Side-chain swaps in a minibinder against a PadR family regulator

The target is a PadR family transcriptional regulator from Bacillota.

Target sequence: MAEGTLYPLLRRLTKEGYLSTYLGESTEGPPRKYYSITAEGEQYMNALIDEWKQFSEAVDQFIKEGAGHGEK

Starting minibinder: SRVMREVREIKAFARDLVRQSDERIERIRYGMPELSEEEKRRRIAELKRIKAVFQRFIAKPYEAFVILVILQEALRRGGVTVDDALRALN

Predicted complex (target, then binder):
């Protein structure tokens, strides 16, 4: 993944409230910007994980429906 | 990027499953006269439920989701910089 693709996604997730930012300490050079997950971001991620699980189960069910009825 | 290509490939797979679900529904409806109307309704209802799951999956913004999932422990623990995230995603 290129930086030009990742940074807009991080900015969007922050703007939507799923991430927050802070400046971390550095022993050398300027402070570094860190992104961390918010409570809303946790809920959003968990909802999408559940959708992934439902998708995986549906794929299995589709295969079984076809195989169980002798479809060739 | 590789992550973006993988998300596109999974969504293409899901779209193909939607198409195959529709084709199987049509075959049951019009191409299997040996089935009772009750069996046709039961199989079609199941396939429609399955198809709806595929359609919901396609509609989700999985690019952002993959970022959150791959980085989840780092995002929880102390956060990530852009450089740390790039390294983890490439």
């Amino acid at each position: 993944m290129a930086e030009g693709t990742l940074y807009p996604l991080l900015r969007r997730l922050t703007k939507e409230g799923y991430l927050s930012t802070y400046l971390g300490e550095s022993t050398e050079g300027p402070p570094r910007k860190y992104y961390s997950i918010t409570a809303e971001g946790e809920q959003y991620m968990n909802a999408l994980i559940d959708e992934w699980k439902q998708f995986s189960e549906a794929v299995d069910q589709f295969i079984k429906e076809g195989a169980g009825h002798g479809e060739k | 990027s590789r992550v973006m290509r993988e998300v596109r490939e999974i969504k293409a797979f899901a779209r193909d499953l939607v198409r195959q679900s529709d084709e199987r529904i049509e075959r049951i409806r019009y191409g299997m006269p040996e089935l009772s109307e009750e069996e046709k309704r039961r199989r079609i209802a199941e396939l429609k439920r399955i198809k709806a799951v595929f359609q919901r999956f396609i509609a989700k913004p999985y690019e952002a989701f993959v970022i959150l999932v791959i980085l989840q422990e780092a995002l929880r623990r102390g956060g990530v910089t852009v450089d740390d995230a790039l390294r983890a995603l490439n």

Every structure and binding outcome described here is predicted by computation, not measured.

1. Once F54Y and F65M are in the binder, affinity is predicted to be higher. In helix 2, Y54 still lies against target F55, A58 and V59, and its added hydroxyl allows a hydrogen bond to the backbone of A58. In helix 3, residue 65 leaves target L48 and I49 for W52. This trial alone cannot apportion the credit, and both swaps pass into the working design, the best sequence so far.

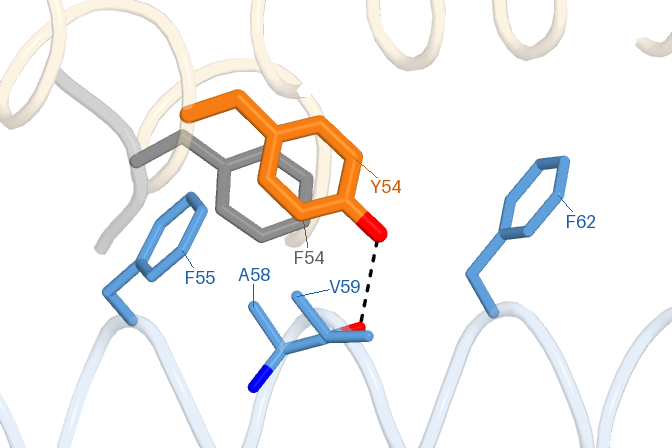
F54Y beside target F55, A58, V59 and F62, with the old side chain gray, the new one orange and target residues blue. Dashes in these pictures mark polar contacts in a single prediction; the discussion ignores those that don't recur across predictions.

2. In terms of predicted binding, L47Y with A85W is a large step backward from the working design. Residue 47 in helix 2 now touches target F62 as well as E65, while residue 85 in helix 4 trades target L6 for L10 and Y35. Either bulky ring may crowd its site despite reaching more of the target. Neither is kept.

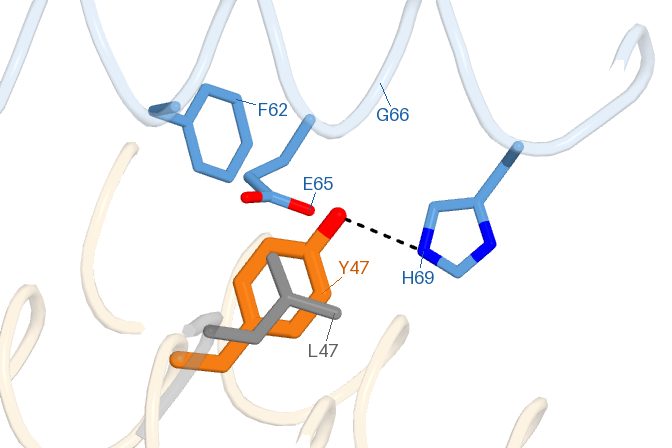
L47Y with target F62, E65, G66 and H69.

3. Here F57R and L68A together lower predicted binding and are dropped. F57 in helix 2 rests against target W52 and F55, but arginine retains only F55. In helix 3, alanine keeps the contact of L68 with target L48 but loses I49. Both swaps withdraw nonpolar surface from hydrophobic partners, a plausible cause of the decline.

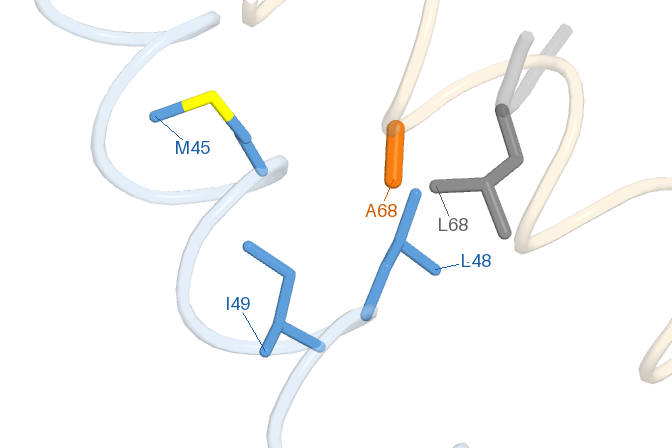
L68A with target M45, L48 and I49.

4. With L75K in the sequence, affinity is expected to be about the same. The lysine in helix 3 preserves the leucine's contacts with target I37 and M45 and adds a salt bridge to E42. Its hydrocarbon stem seems to stand in for leucine, but the charge pair brings no net benefit, and L75 stays.

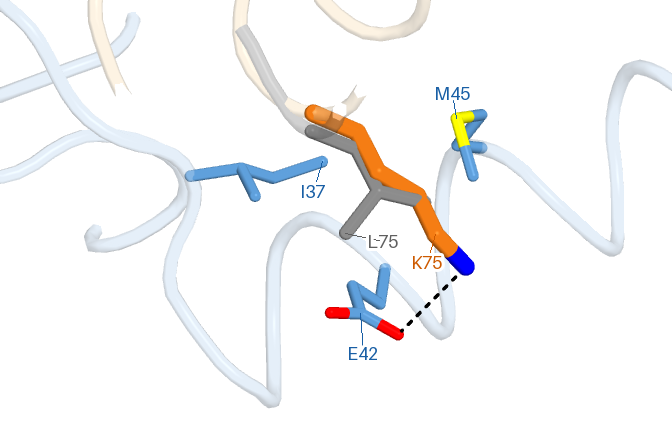
L75K with target I37, E42 and M45.

5. For modelled binding, I67R is neither a gain nor a loss, and it is not adopted. This helix 3 position stays against target L9, L13 and Y44 but leaves L48. Arginine forms a salt bridge with target E16 and a hydrogen bond with Y44, yet it also approaches the positive target R12, so attraction and repulsion may cancel.

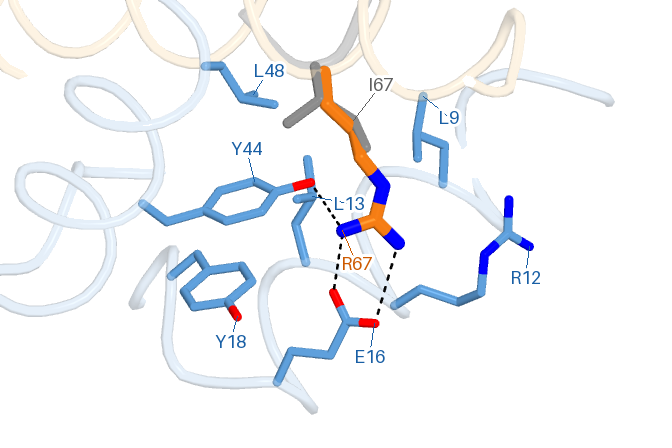
I67R among target L9, R12, L13, E16, Y44 and L48.

6. The swap K60M keeps predicted binding steady. In the loop between helices 2 and 3, the lysine's salt bridge to target E51 becomes an uncharged contact with the same residue. The bridge therefore appears dispensable, although the working design keeps K60.

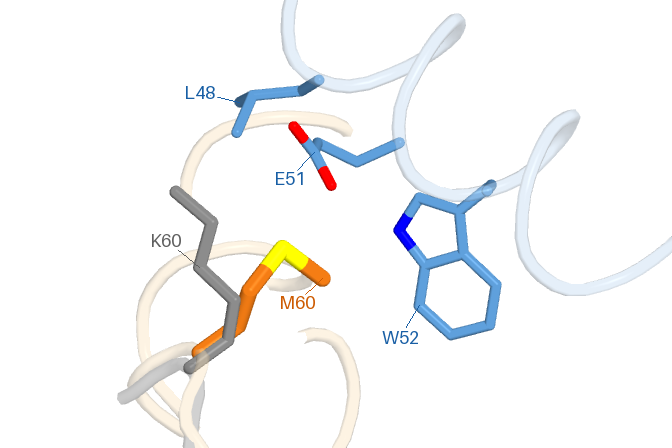
K60M with target L48, E51 and W52.

7. Once V66I is introduced, computed affinity is essentially unchanged. Valine in helix 3 touches target L9, whereas the slightly larger isoleucine touches M1. Exchanging nonpolar partners appears to be an even trade, and V66 remains.

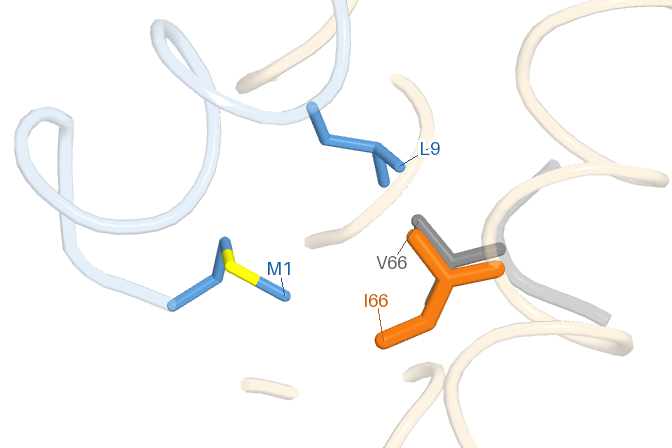
V66I with target M1 and L9.

8. In predicted binding, R49M falls far behind the working design and is discarded. R49 in helix 2 only grazes target Q61, and methionine makes no lasting contact with the target. The contacts do not explain a loss of this size.

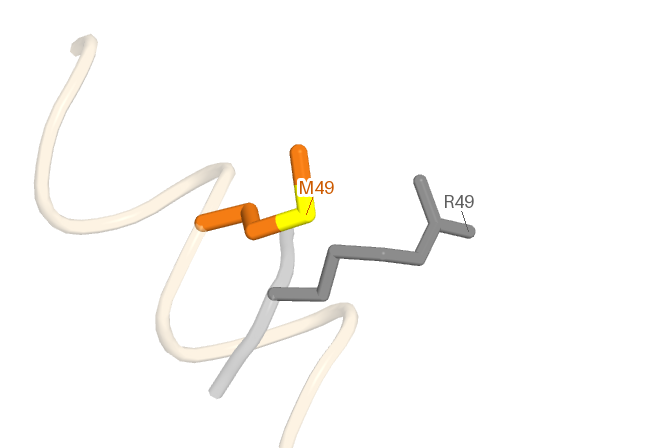
R49M, with the old binder laid onto the new pose and no target residue close enough to draw.

9. Here L47A with R49H lowers modelled binding, so neither is retained. These helix 2 positions both lose touch with the target: residue 47 leaves E65, and residue 49 no longer brushes Q61. Since replacing R49 alone is costly in trial 8, that swap may contribute, but its share is unknown.

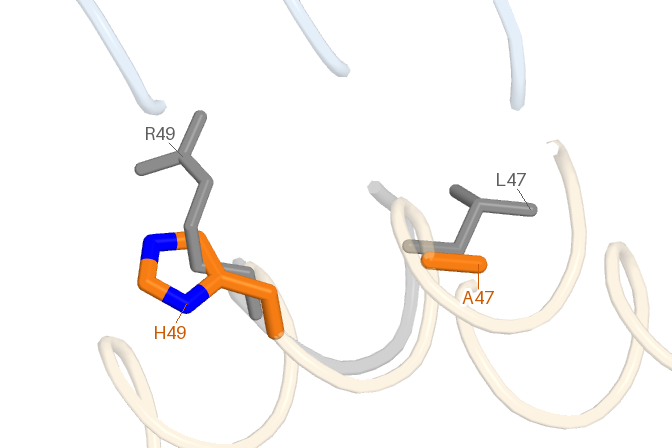
L47A and R49H, with the old binder laid onto the new pose and no target residue within drawing range.

10. With Q72M in place, affinity is predicted to be far lower. Both side chains reach target M45 from helix 3, but the binder shifts on the target. Binder Y62 gains target L48 and W52, while binder I50 loses target A58 and Q61, and binder Y54 loses target V59. The polar glutamine may help set the binder's position, and it is kept.

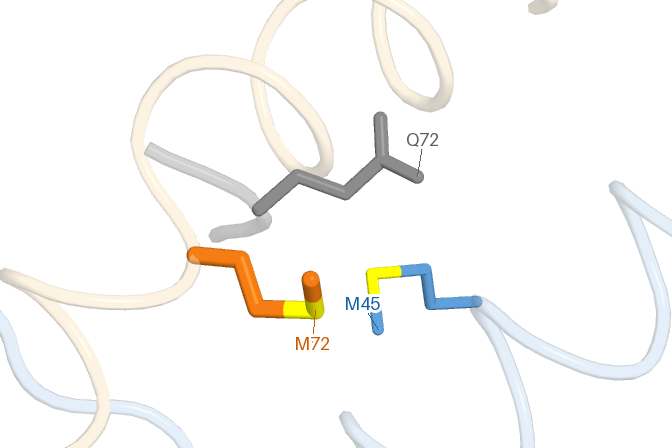
Q72M beside target M45, with the old binder laid onto the new pose.

11. In terms of predicted binding, M65F is an improvement over the working design and is carried forward. Methionine in helix 3 lies against target W52, which the restored phenylalanine only skims, so direct contact does not explain the gain. Binder E46 acquires a hydrogen bond to target Q61, perhaps reflecting a subtle resettling of the helices. This reversal points to F54Y as the useful swap in trial 1.

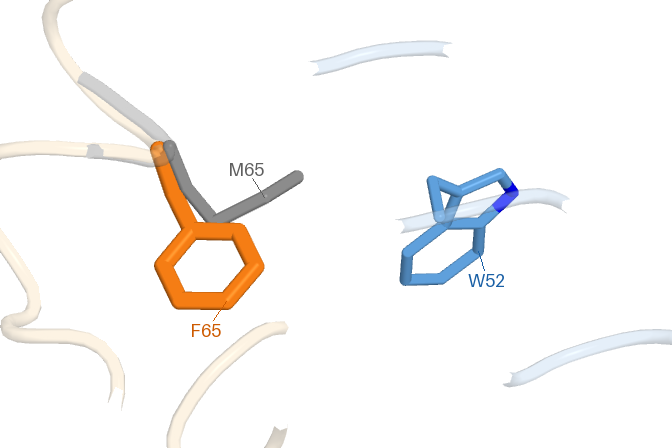
M65F beside target W52.

12. On the new working design, L75K keeps computed binding steady and is set aside. Leucine here already touches target E42 along with I37 and M45. Lysine turns the E42 contact into a salt bridge while holding the others, but the cost of stripping water from the charges may offset their attraction.

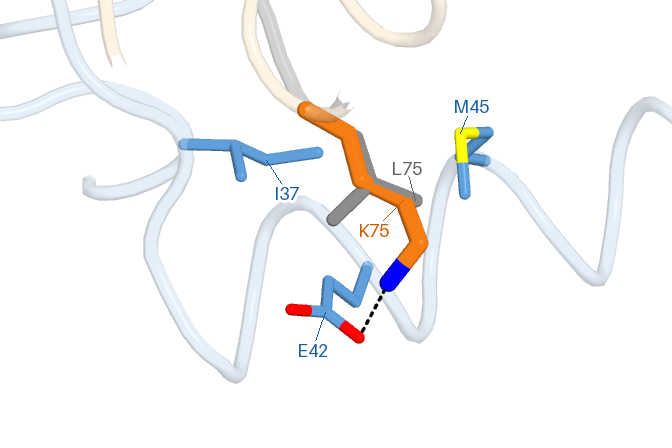
L75K near target I37, E42 and M45.

13. Once K60M and L75K are combined, affinity is expected to stay about level. M60 still touches target E51 without the salt bridge, while K75 pairs with target E42 and stays against I37 and M45. Each swap is also neutral alone, which suggests tolerance at both sites more than compensation. Neither is adopted.

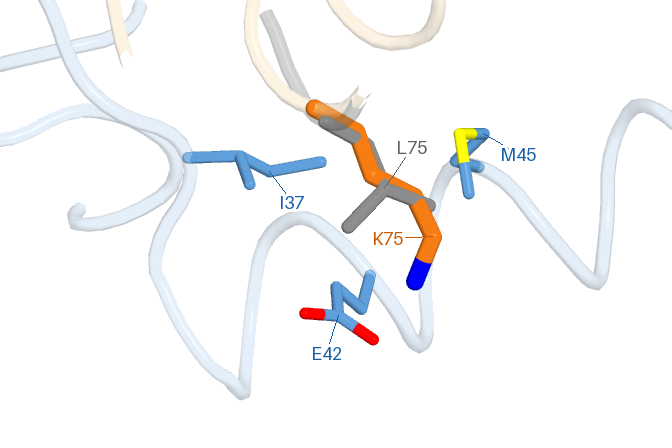
L75K alongside target I37, E42 and M45.

14. For predicted binding, I10T with L75K is neither a gain nor a loss, and the working design stands. Threonine in helix 1 maintains the isoleucine's contacts with target W52 and F55, and K75 again pairs with target E42. Threonine is branched like isoleucine, and its methyl group may suffice against these rings.

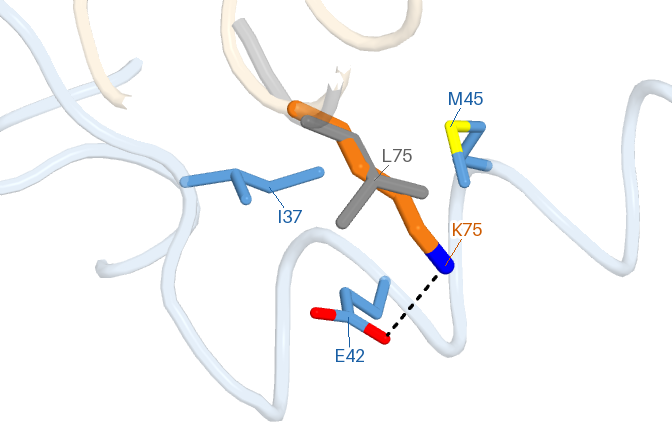
L75K facing target I37, E42 and M45.

15. Here Q20H with Q72M sharply lowers predicted binding, and both are dropped. Residue 20 in helix 1 still meets target F62, and residue 72 still meets target M45. The binder shifts, however, parting its I10 from target W52 and its L17 from target V59. The resemblance to trial 10 implicates Q72M and leaves the effect of Q20H unresolved.

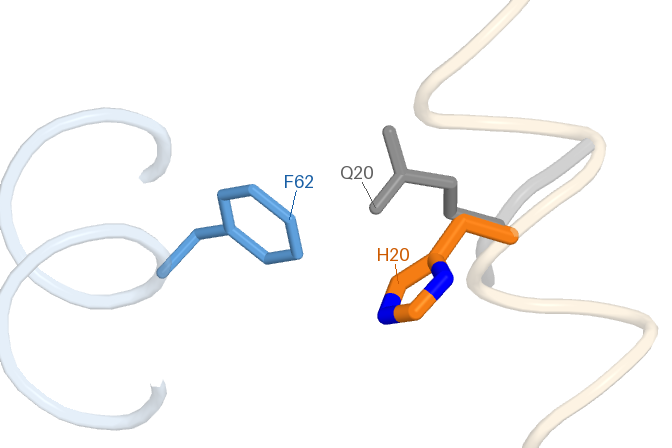
Q20H beside target F62, with the old binder laid onto the new pose.

16. With K60Y and L71F in the sequence, modelled affinity is lower. Y60 touches target L48 and E51 but forfeits the salt bridge. In helix 3, F71 adds target L13, Y18, G41 and Y44 to the leucine's partners L19, I37 and M45, while binder L75 loses target E42 and M45. The ring may gain ground at its neighbor's expense, though K60Y could also be responsible. Neither swap is kept.

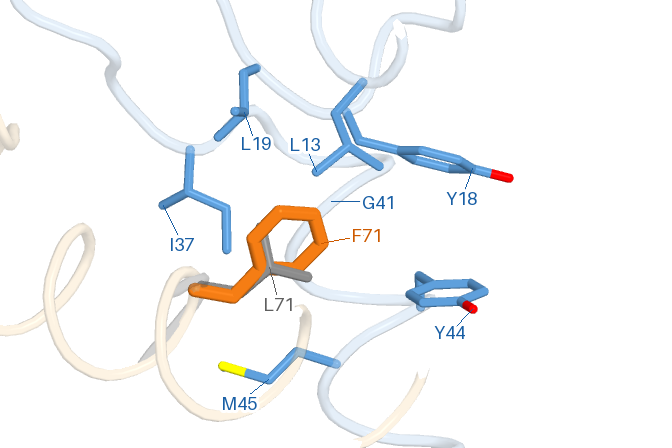
L71F among target L13, Y18, L19, I37, G41, Y44 and M45.

17. In computed binding, A14H with Y54F is a large step backward and is rejected. F54 retains the tyrosine's nonpolar contacts but cannot hydrogen bond to the backbone of target A58. In helix 1, H14 puts a larger, more polar group against target F55, with which binder I10 loses contact. Both the missing bond and crowding are plausible causes.

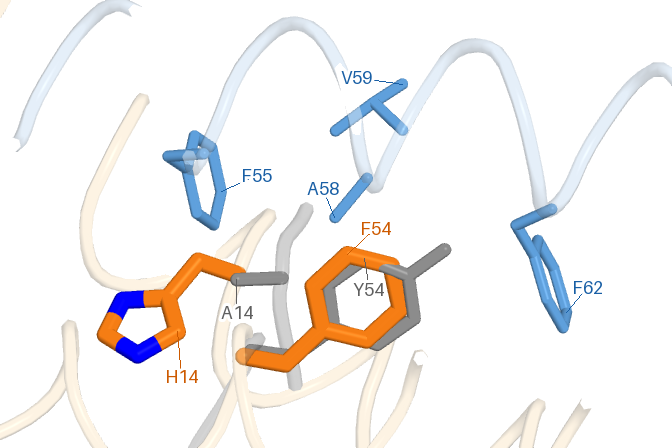
Y54F and A14H with target F55, A58, V59 and F62.

18. Here T81A and L89V keep predicted binding steady and are not carried forward. In the loop before helix 4, residue 81 retains target Y34 but loses R32. Within that helix, residue 89 moves from target L6 to M1. Both sites appear to tolerate a smaller side chain.

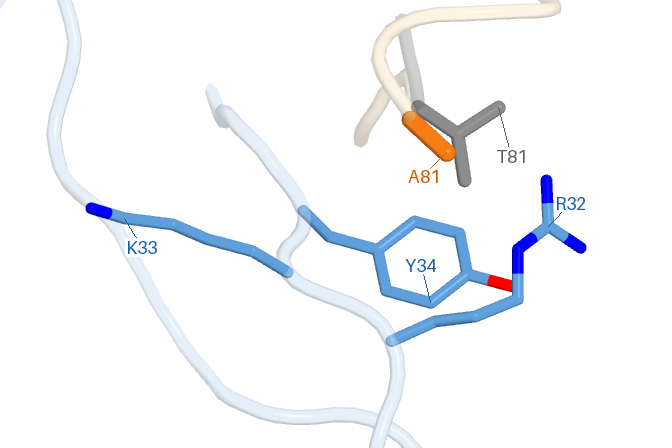
T81A with target R32, K33 and Y34.

The best design overall comes from trial 11: SRVMREVREIKAFARDLVRQSDERIERIRYGMPELSEEEKRRRIAELKRIKAVYQRFIAKPYEAFVILVILQEALRRGGVTVDDALRALN

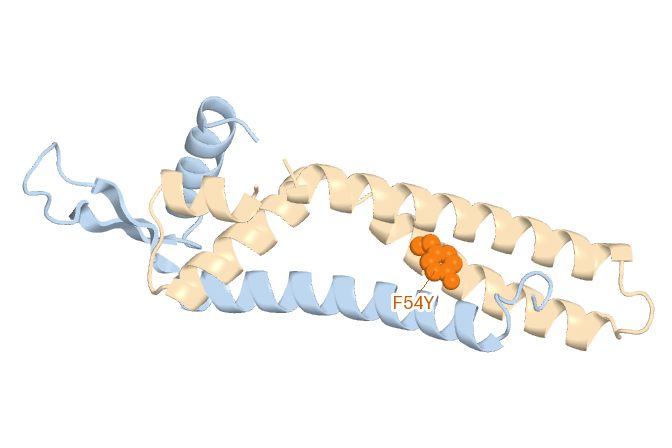
The final complex, with the target pale blue, the binder pale orange and the side chain changed by F54Y as orange spheres.

This design differs from the start only by F54Y, yet it is predicted to bind far better, with a confidently modelled interface. The predictions thus favor a tyrosine at binder position 54, probably because its ring fits among target F55, A58, V59 and F62 while its hydroxyl bonds to the backbone of A58.

Around it, they favor a largely hydrophobic interface. Binder F57, I10 and the small A14 cover the patch formed by target W52 and F55. Aliphatic binder residues I67, L68, L71 and L75 meet the surface that includes target L9, I37, M45 and L48, and the backbone of binder V80 bonds to the target strand at Y35. Binder Q72 and R49 are best preserved despite their modest contacts, since methionine at either causes a large predicted loss.

New salt bridges from binder positions 67 and 75 offer no predicted advantage. The predictions also argue, on the evidence of paired swaps only, against adding bulky rings at binder positions 14, 47, 60, 71 and 85, and against removing nonpolar surface at 57 and 68.